Design review of a minibinder against a Brix domain-containing protein

The target was a Brix domain-containing protein from fabids.

Target sequence: MVIVYKKLNQVSSFLVDALLIIGLPDGPTAHFKLSRLVLRKDIKNHGNPTSHEPELVLTNFTTHLGHRIGRLIQSLFPQEPNFRGRRVVTFHNQRDYIFFRHHRYIFETKESKQGDSKGKNREVGKGEKNTQQKVIARLQECGPRFTLKLRSLQHETFDTKGGEYEWVHKPEMDTSRRRFFM

Starting binder sequence: MTQEELAELSRAFLQSYEELRGRPLPPGASFLGEAEEIPSDDPDSSLYDVVFTIRSADGRPRGAFALRLRQN

Predicted structure:
Amino acid sequence: MVIVYKKLNQVSSFLVDALLIIGLPDGPTAHFKLSRLVLRKDIKNHGNPTSHEPELVLTNFTTHLGHRIGRLIQSLFPQEPNFRGRRVVTFHNQRDYIFFRHHRYIFETKESKQGDSKGKNREVGKGEKNTQQKVIARLQECGPRFTLKLRSLQHETFDTKGGEYEWVHKPEMDTSRRRFFM
Amino acid sequence: MTQEELAELSRAFLQSYEELRGRPLPPGASFLGEAEEIPSDDPDSSLYDVVFTIRSADGRPRGAFALRLRQN
Repeated sequence: MVIVYKKLNQVSSFLVDALLIIGLPDGPTAHFKLSRLVLRKDIKNHGNPTSHEPELVLTNFTTHLGHRIGRLIQSLFPQEPNFRGRRVVTFHNQRDYIFFRHHRYIFETKESKQGDSKGKNREVGKGEKNTQQKVIARLQECGPRFTLKLRSLQHETFDTKGGEYEWVHKPEMDTSRRRFFM
Repeated sequence: MTQEELAELSRAFLQSYEELRGRPLPPGASFLGEAEEIPSDDPDSSLYDVVFTIRSADGRPRGAFALRLRQN
């Protein structure tokens, strides 16, 4: 997605309004509005992902509709993550908005000095080092960031004329009644 | 949308998809983009549906995506 958005923004005037994910051969088809796109280049201190299969995290897809969407998203990724790549792709559902994020883990080994004393310099005893090594994990965002809002879920593929909808978003669903469907 | 634009978009989408999955398409698989202009609610812009189809080496479709794109 990062390279597609970069080329669209730099070379031509195309803007992405929607993303469809189409299950084959028999559907389902999920139609999402795509918004709040932040490209990797615009993320301060962004990471560069490895080519290993990511850990996929789907959060808060708890309704029947949520499980349907979660399974469809899951189908896009290899079943077996490669944890050596130290990267995670997340789809977090919050109030029917799906936040997409992509991070990597950076593991750093830190020396720590045993004991604490005021006025001591940082010098560790020469010839004998009384240190403990701690592994500290930091998350570094790789991007992109974007938000998906489900607009419809069809039972069939995209090419089905007048297709049967399992679910369709309607404007009245955005009322202050705080109904959440995923 | 021109054929050059479609080809460039298709390459970029595939590259992003493979990066995200951490795995290239299998040998012999194909990735084809097809664009259709659709009616726009804004007379100063054009809308396109671009469908990307992934086929395995035996020609069977294995997945698809679509983007709805607006061009000013």

All structures and effects on binding described here were predicted by computation, and none was measured.

The first mutant, R23K, gave predicted affinity on a par with the starting design, which remained the parent. In a binder loop, R23 had rested against target E53 and P78 and formed a salt bridge with E53. Lysine kept only the P78 contact, while binder Y17 gained a hydrogen bond to the backbone of target L76. Either the salt bridge mattered little or the new bond offset its loss.

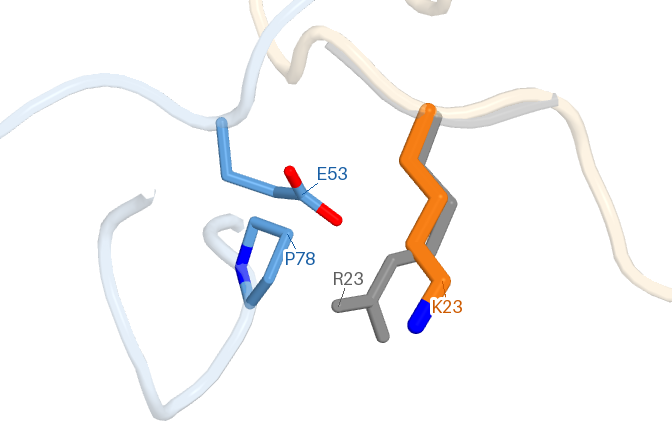
R23K near target E53 and P78, with the old side chain in gray, the new one in orange and target residues in blue. Throughout, dashed lines are the polar contacts of just the one model drawn; the text goes by what most predictions agree on, which may be fewer bonds.

With Q15L, recognition of the target was predicted to deteriorate. Glutamine in the binder's first helix had lain against target I3, whereas leucine hardly reached it. A more hydrophobic side chain probably offered nothing without that fit.

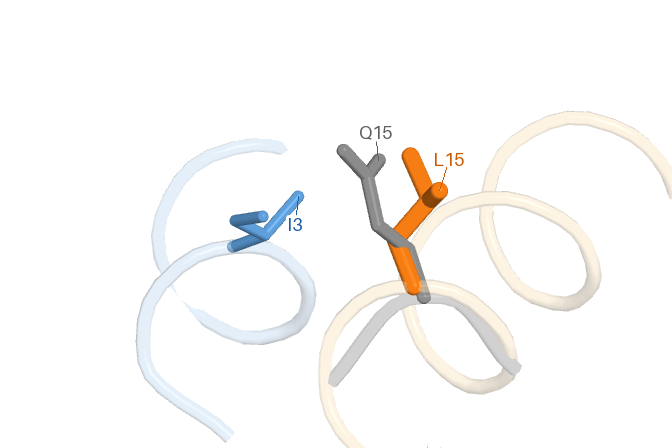
Q15L beside target I3.

Versus the parent, E8Q bound worse in the model. Removing this charge from the first helix traded a salt bridge with target K7 for contact with target V11, and binder F13 lost touch with target M1. The neutral amide seemed a poor substitute for an acid facing lysine.

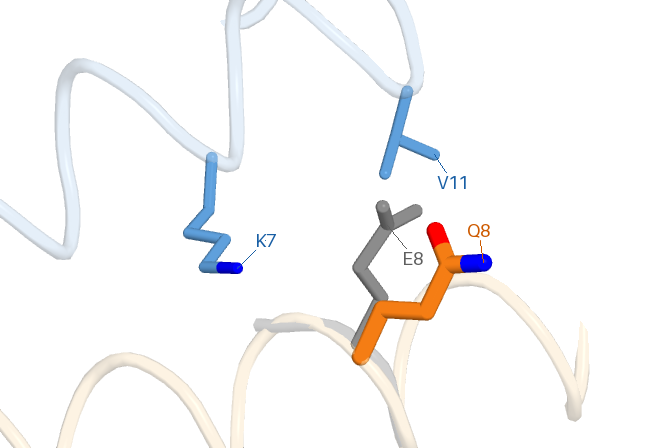
E8Q with target K7 and V11.

The binding outlook for A66R was strongly negative. Both residues, in the binder's third strand, made backbone hydrogen bonding and packing contact with target L20, so the contacts did not explain the drop. A long, charged side chain may have been hard to accommodate beside this hydrophobic target strand.

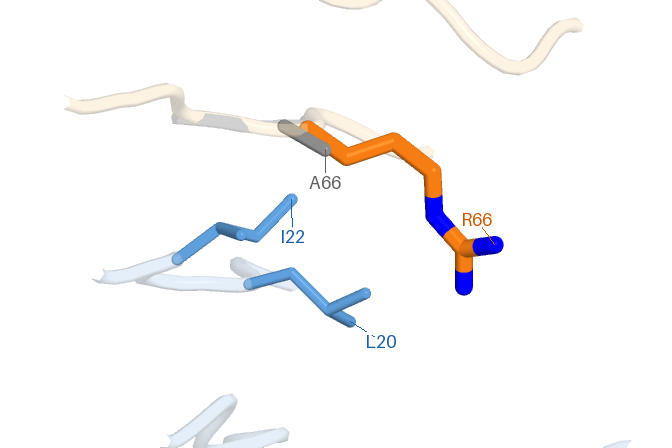
A66R alongside target L20 and I22.

L9A was likely a setback. Alanine in the first helix still met target L8, as leucine had, and binder L67 picked up target V4. The smaller side chain presumably buried less nonpolar surface or gave the helix less support.

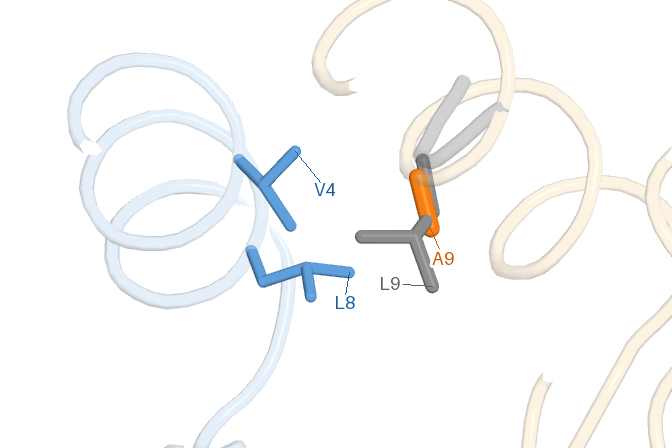
L9A near target V4 and L8.

Introduced into the first helix, A12I was a predicted setback for binding. Alanine had nestled against target I3 and V4. Isoleucine met target K7 instead, and binder L20 lost target F100, suggesting that the branched side chain disturbed how the helix sat.

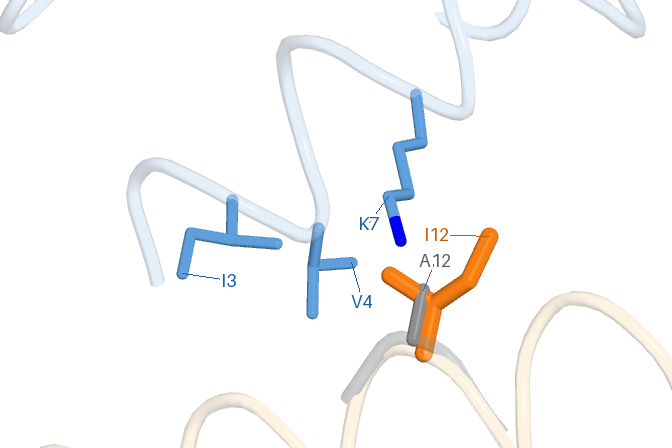
A12I with target I3, V4 and K7.

Mutant L69H brought a loss in predicted affinity. From the third strand, leucine had reached a hydrophobic patch of target L8, F14 and V16. Histidine exchanged this for a hydrogen bond to target K7, and the binder shifted, parting its M1 and E5 from target F14 and its A12 from target V4. The patch appeared to need a nonpolar partner.

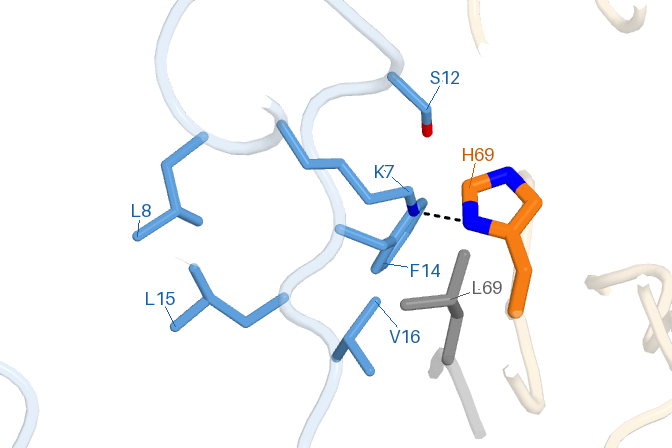
L69H among target K7, L8, S12, F14, L15 and V16.

On making R21H, recognition was expected to weaken. This first-helix position kept its hydrogen bond to the backbone of target L76, but its packing moved from target P78 to F77. Binder F13 and L20 also lost target M1 and F100, respectively. Arginine's reach may have let it make the bond without unsettling its neighbours.

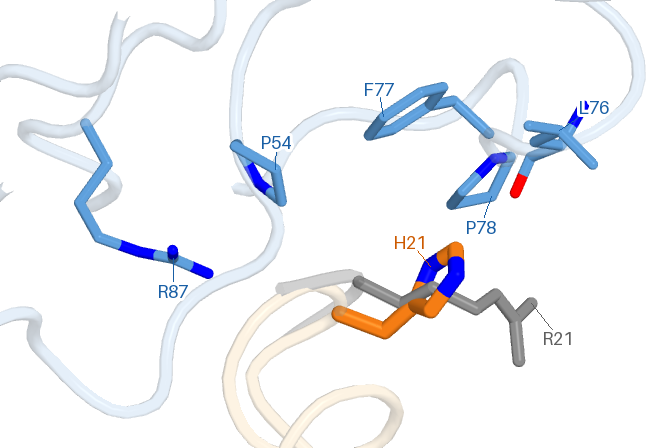
R21H with target P54, L76, F77, P78 and R87.

Compared with the parent, V51T was predicted to bind worse. Valine in the binder's second strand had leaned on target F158, which threonine only grazed, and binder F13 again lost target M1. The two residues are similar in shape, so the hydroxyl was probably unwelcome beside the aromatic ring.

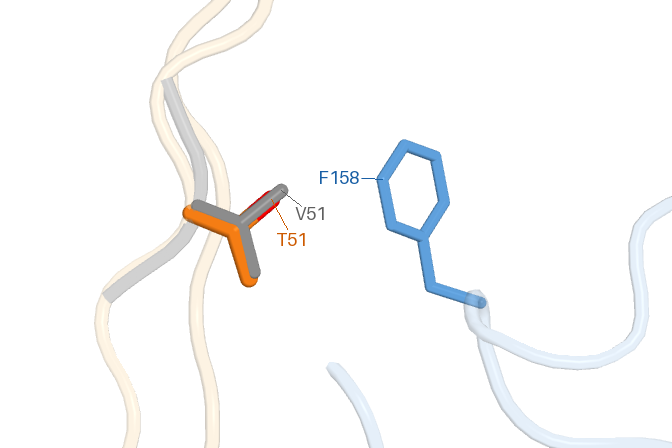
V51T next to target F158.

For A64Y, the computed outlook was sharply unfavorable. Tyrosine in the third strand still touched target I22 and L24, but alanine's backbone hydrogen bonding to I22 was gone, as was the contact between binder F13 and target M1. The ring was probably too bulky for this end of the strand pairing.

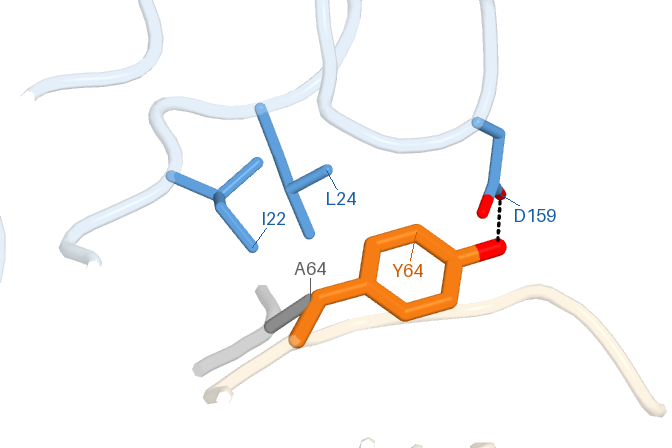
A64Y with target I22, L24 and D159.

R70E was likely an improvement, and it became the new parent. This third-strand position kept its backbone pairing with target L15 but gave up a salt bridge to target D17, and binder F13 lost target V4. The contacts did not account for the gain, since glutamate also put a like charge near D17.

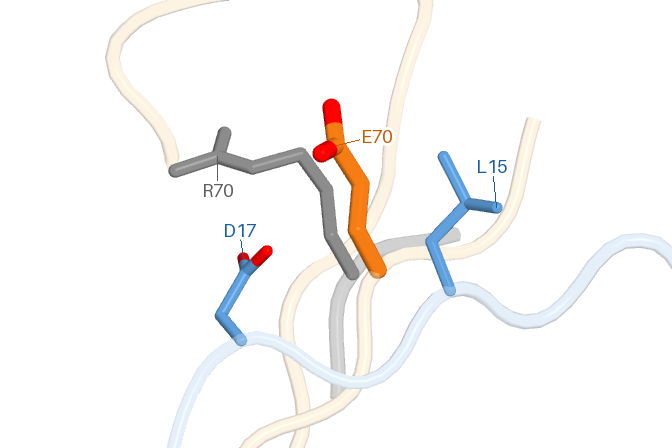
R70E beside target L15 and D17.

Added to the R70E parent, G63K improved predicted binding and was carried forward. Glycine in the third strand had only brushed target I22 and L24. Lysine reached a target helix, hydrogen bonding to S75 and lying against L76. Its polar tip and long nonpolar stem seemed to suit that pair.

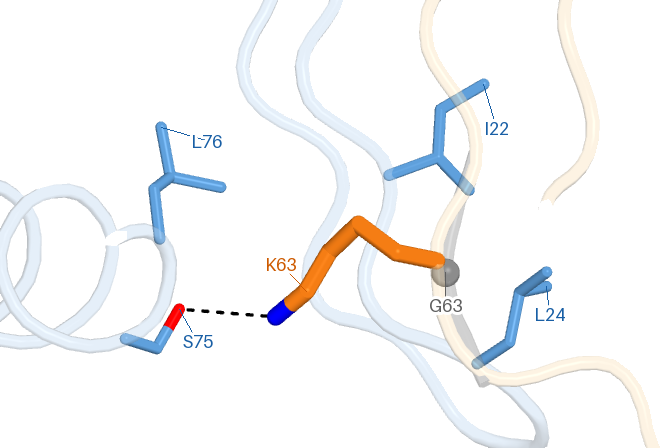
G63K with target I22, L24, S75 and L76.

Mutant K63H showed a large loss in predicted affinity, so lysine stayed. Histidine still touched target L76, but its hydrogen bond went to the backbone of target S75. So modest a change in contacts hardly explained the drop, though a shorter, stiffer, largely uncharged side chain may have fitted less well.

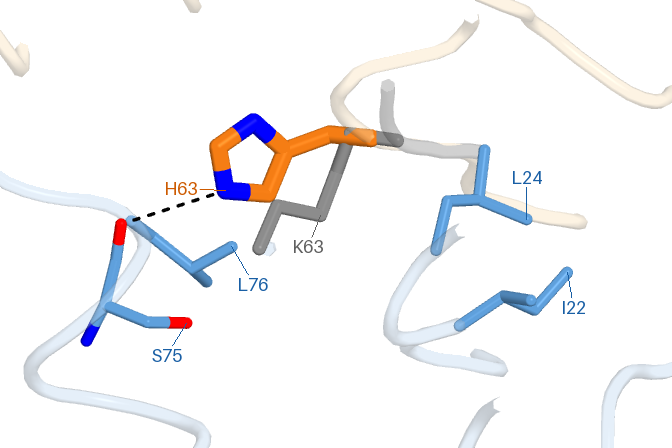
K63H with target I22, L24, S75 and L76.

With L20A in the binder, recognition was predicted to deteriorate severely. This first-helix leucine had sat among target F77, V89, F100 and H102. Alanine lost them all and kept only the backbone hydrogen bond to target R87. A new bond from binder Y17 to the backbone of target L76 apparently could not make up for emptying a largely hydrophobic pocket.

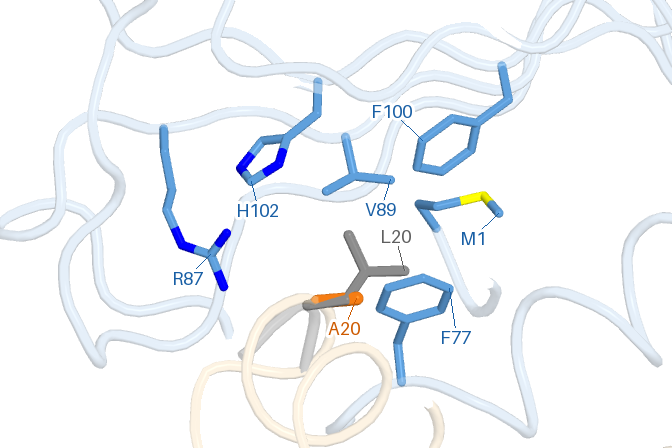
Binder L20A among target M1, F77, R87, V89, F100 and H102.

Versus the parent, R68K bound better in the model and was kept alongside R70E and G63K. Lysine preserved the third strand's backbone bonds to target D17 and A18 and its packing against A18, while arginine's packing against D17 disappeared. No new contact explained the gain, although shedding the bulky guanidinium group may have eased the fit.

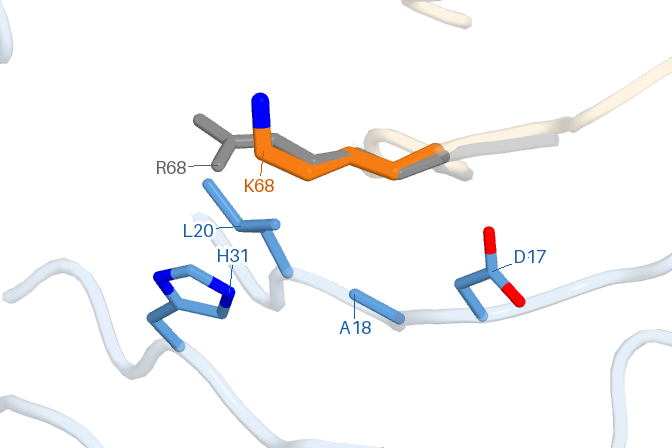
R68K with target D17, A18, L20 and H31.

The binding outlook for K68E was roughly neutral, and the parent kept lysine. Glutamate retained the same contacts with target D17 and A18 and added a hydrogen bond to target H31. That a charge reversal changed so little suggested this position worked mainly through its backbone.

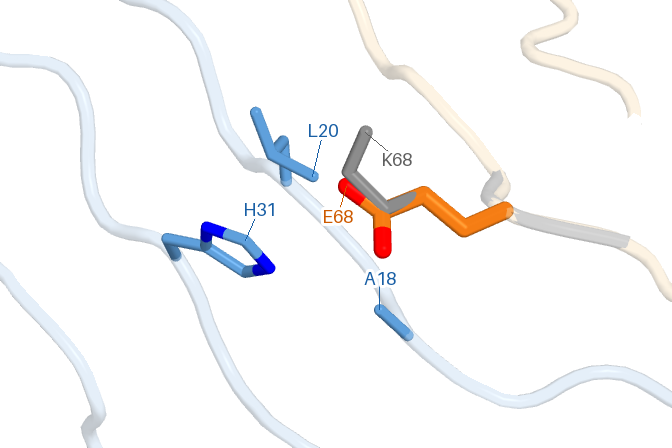
K68E with target A18, L20 and H31.

A64W was likely a major setback. Tryptophan kept the backbone pairing and packing with target I22 and also reached target L24 and T157, while binder L67 and K68 gained target L19 and L20, respectively. However, binder Y17 lost target M1, binder P61 lost target L24, and binder K63 lost target L76. Since tyrosine had also fared badly, bulk was a likelier shared cause than broken backbone pairing.

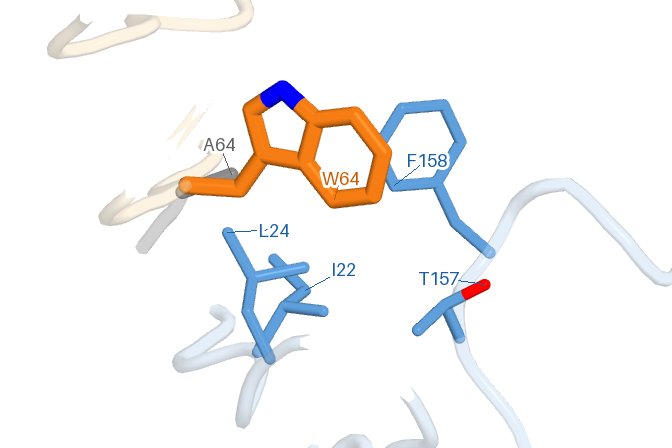
A64W with target I22, L24, T157 and F158.

Introduced into this binder, A12R was about neutral for predicted binding and was not kept. In this parent, the first-helix alanine only skimmed target V4 and K6, whereas arginine settled against V4. Size alone therefore seemed not to explain the earlier isoleucine result. Branching close to the helix backbone may have mattered more, though the two swaps had different parents.

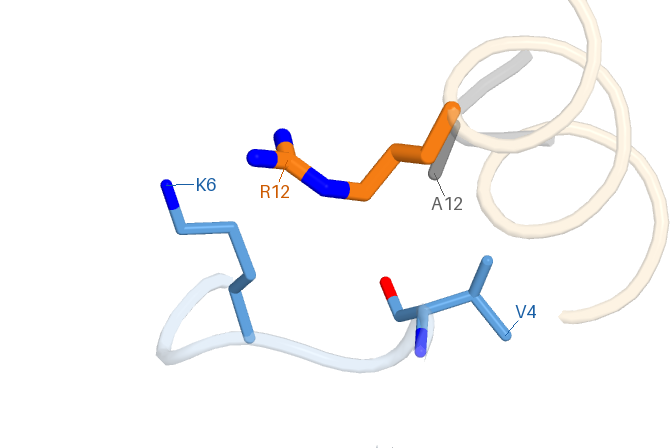
A12R near target V4 and K6.

The best design overall carried R70E, G63K and R68K, all in the third strand. It was predicted to bind far better than the starting design, with a confidently modelled interface. In that model, binder K63 still lay against target L76, but its hydrogen bond to target S75 was absent.

Final binder sequence: MTQEELAELSRAFLQSYEELRGRPLPPGASFLGEAEEIPSDDPDSSLYDVVFTIRSADGRPRKAFALKLEQN

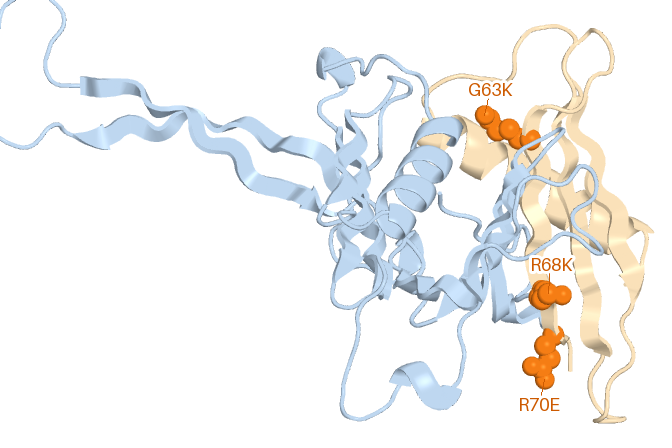
The whole final complex, with the target in pale blue, the binder in pale orange and the side chains that differ from the start as orange spheres.

The predictions favored a binder that paired its third strand with the target's, through backbone bonds from binder positions 64, 66, 68 and 70 to target I22, L20, A18, D17 and L15. Alanine suited binder positions 64 and 66, where the large replacements were among the costliest swaps. Lysine was the best residue tried at binder position 63, facing target S75 and L76. Lysine or glutamate served at 68, and glutamate was preferred to arginine at 70 for reasons that remained unclear.

Around that strand, the predictions favored well-fitted hydrophobic side chains, above all binder L20 in the pocket of target F77, V89 and F100. Binder L69 against target F14 and V16 was also worth keeping, as were binder L9 and V51, which met target L8 and F158 in the starting design. In the first helix, E8, Q15 and R21 each did better than the replacement tried, while binder position 23 tolerated lysine and position 12 tolerated arginine. The changes to avoid were shrinking the hydrophobic anchors or making them polar, adding bulk at binder positions 64 and 66, and placing isoleucine at 12 or histidine at 21 or 63.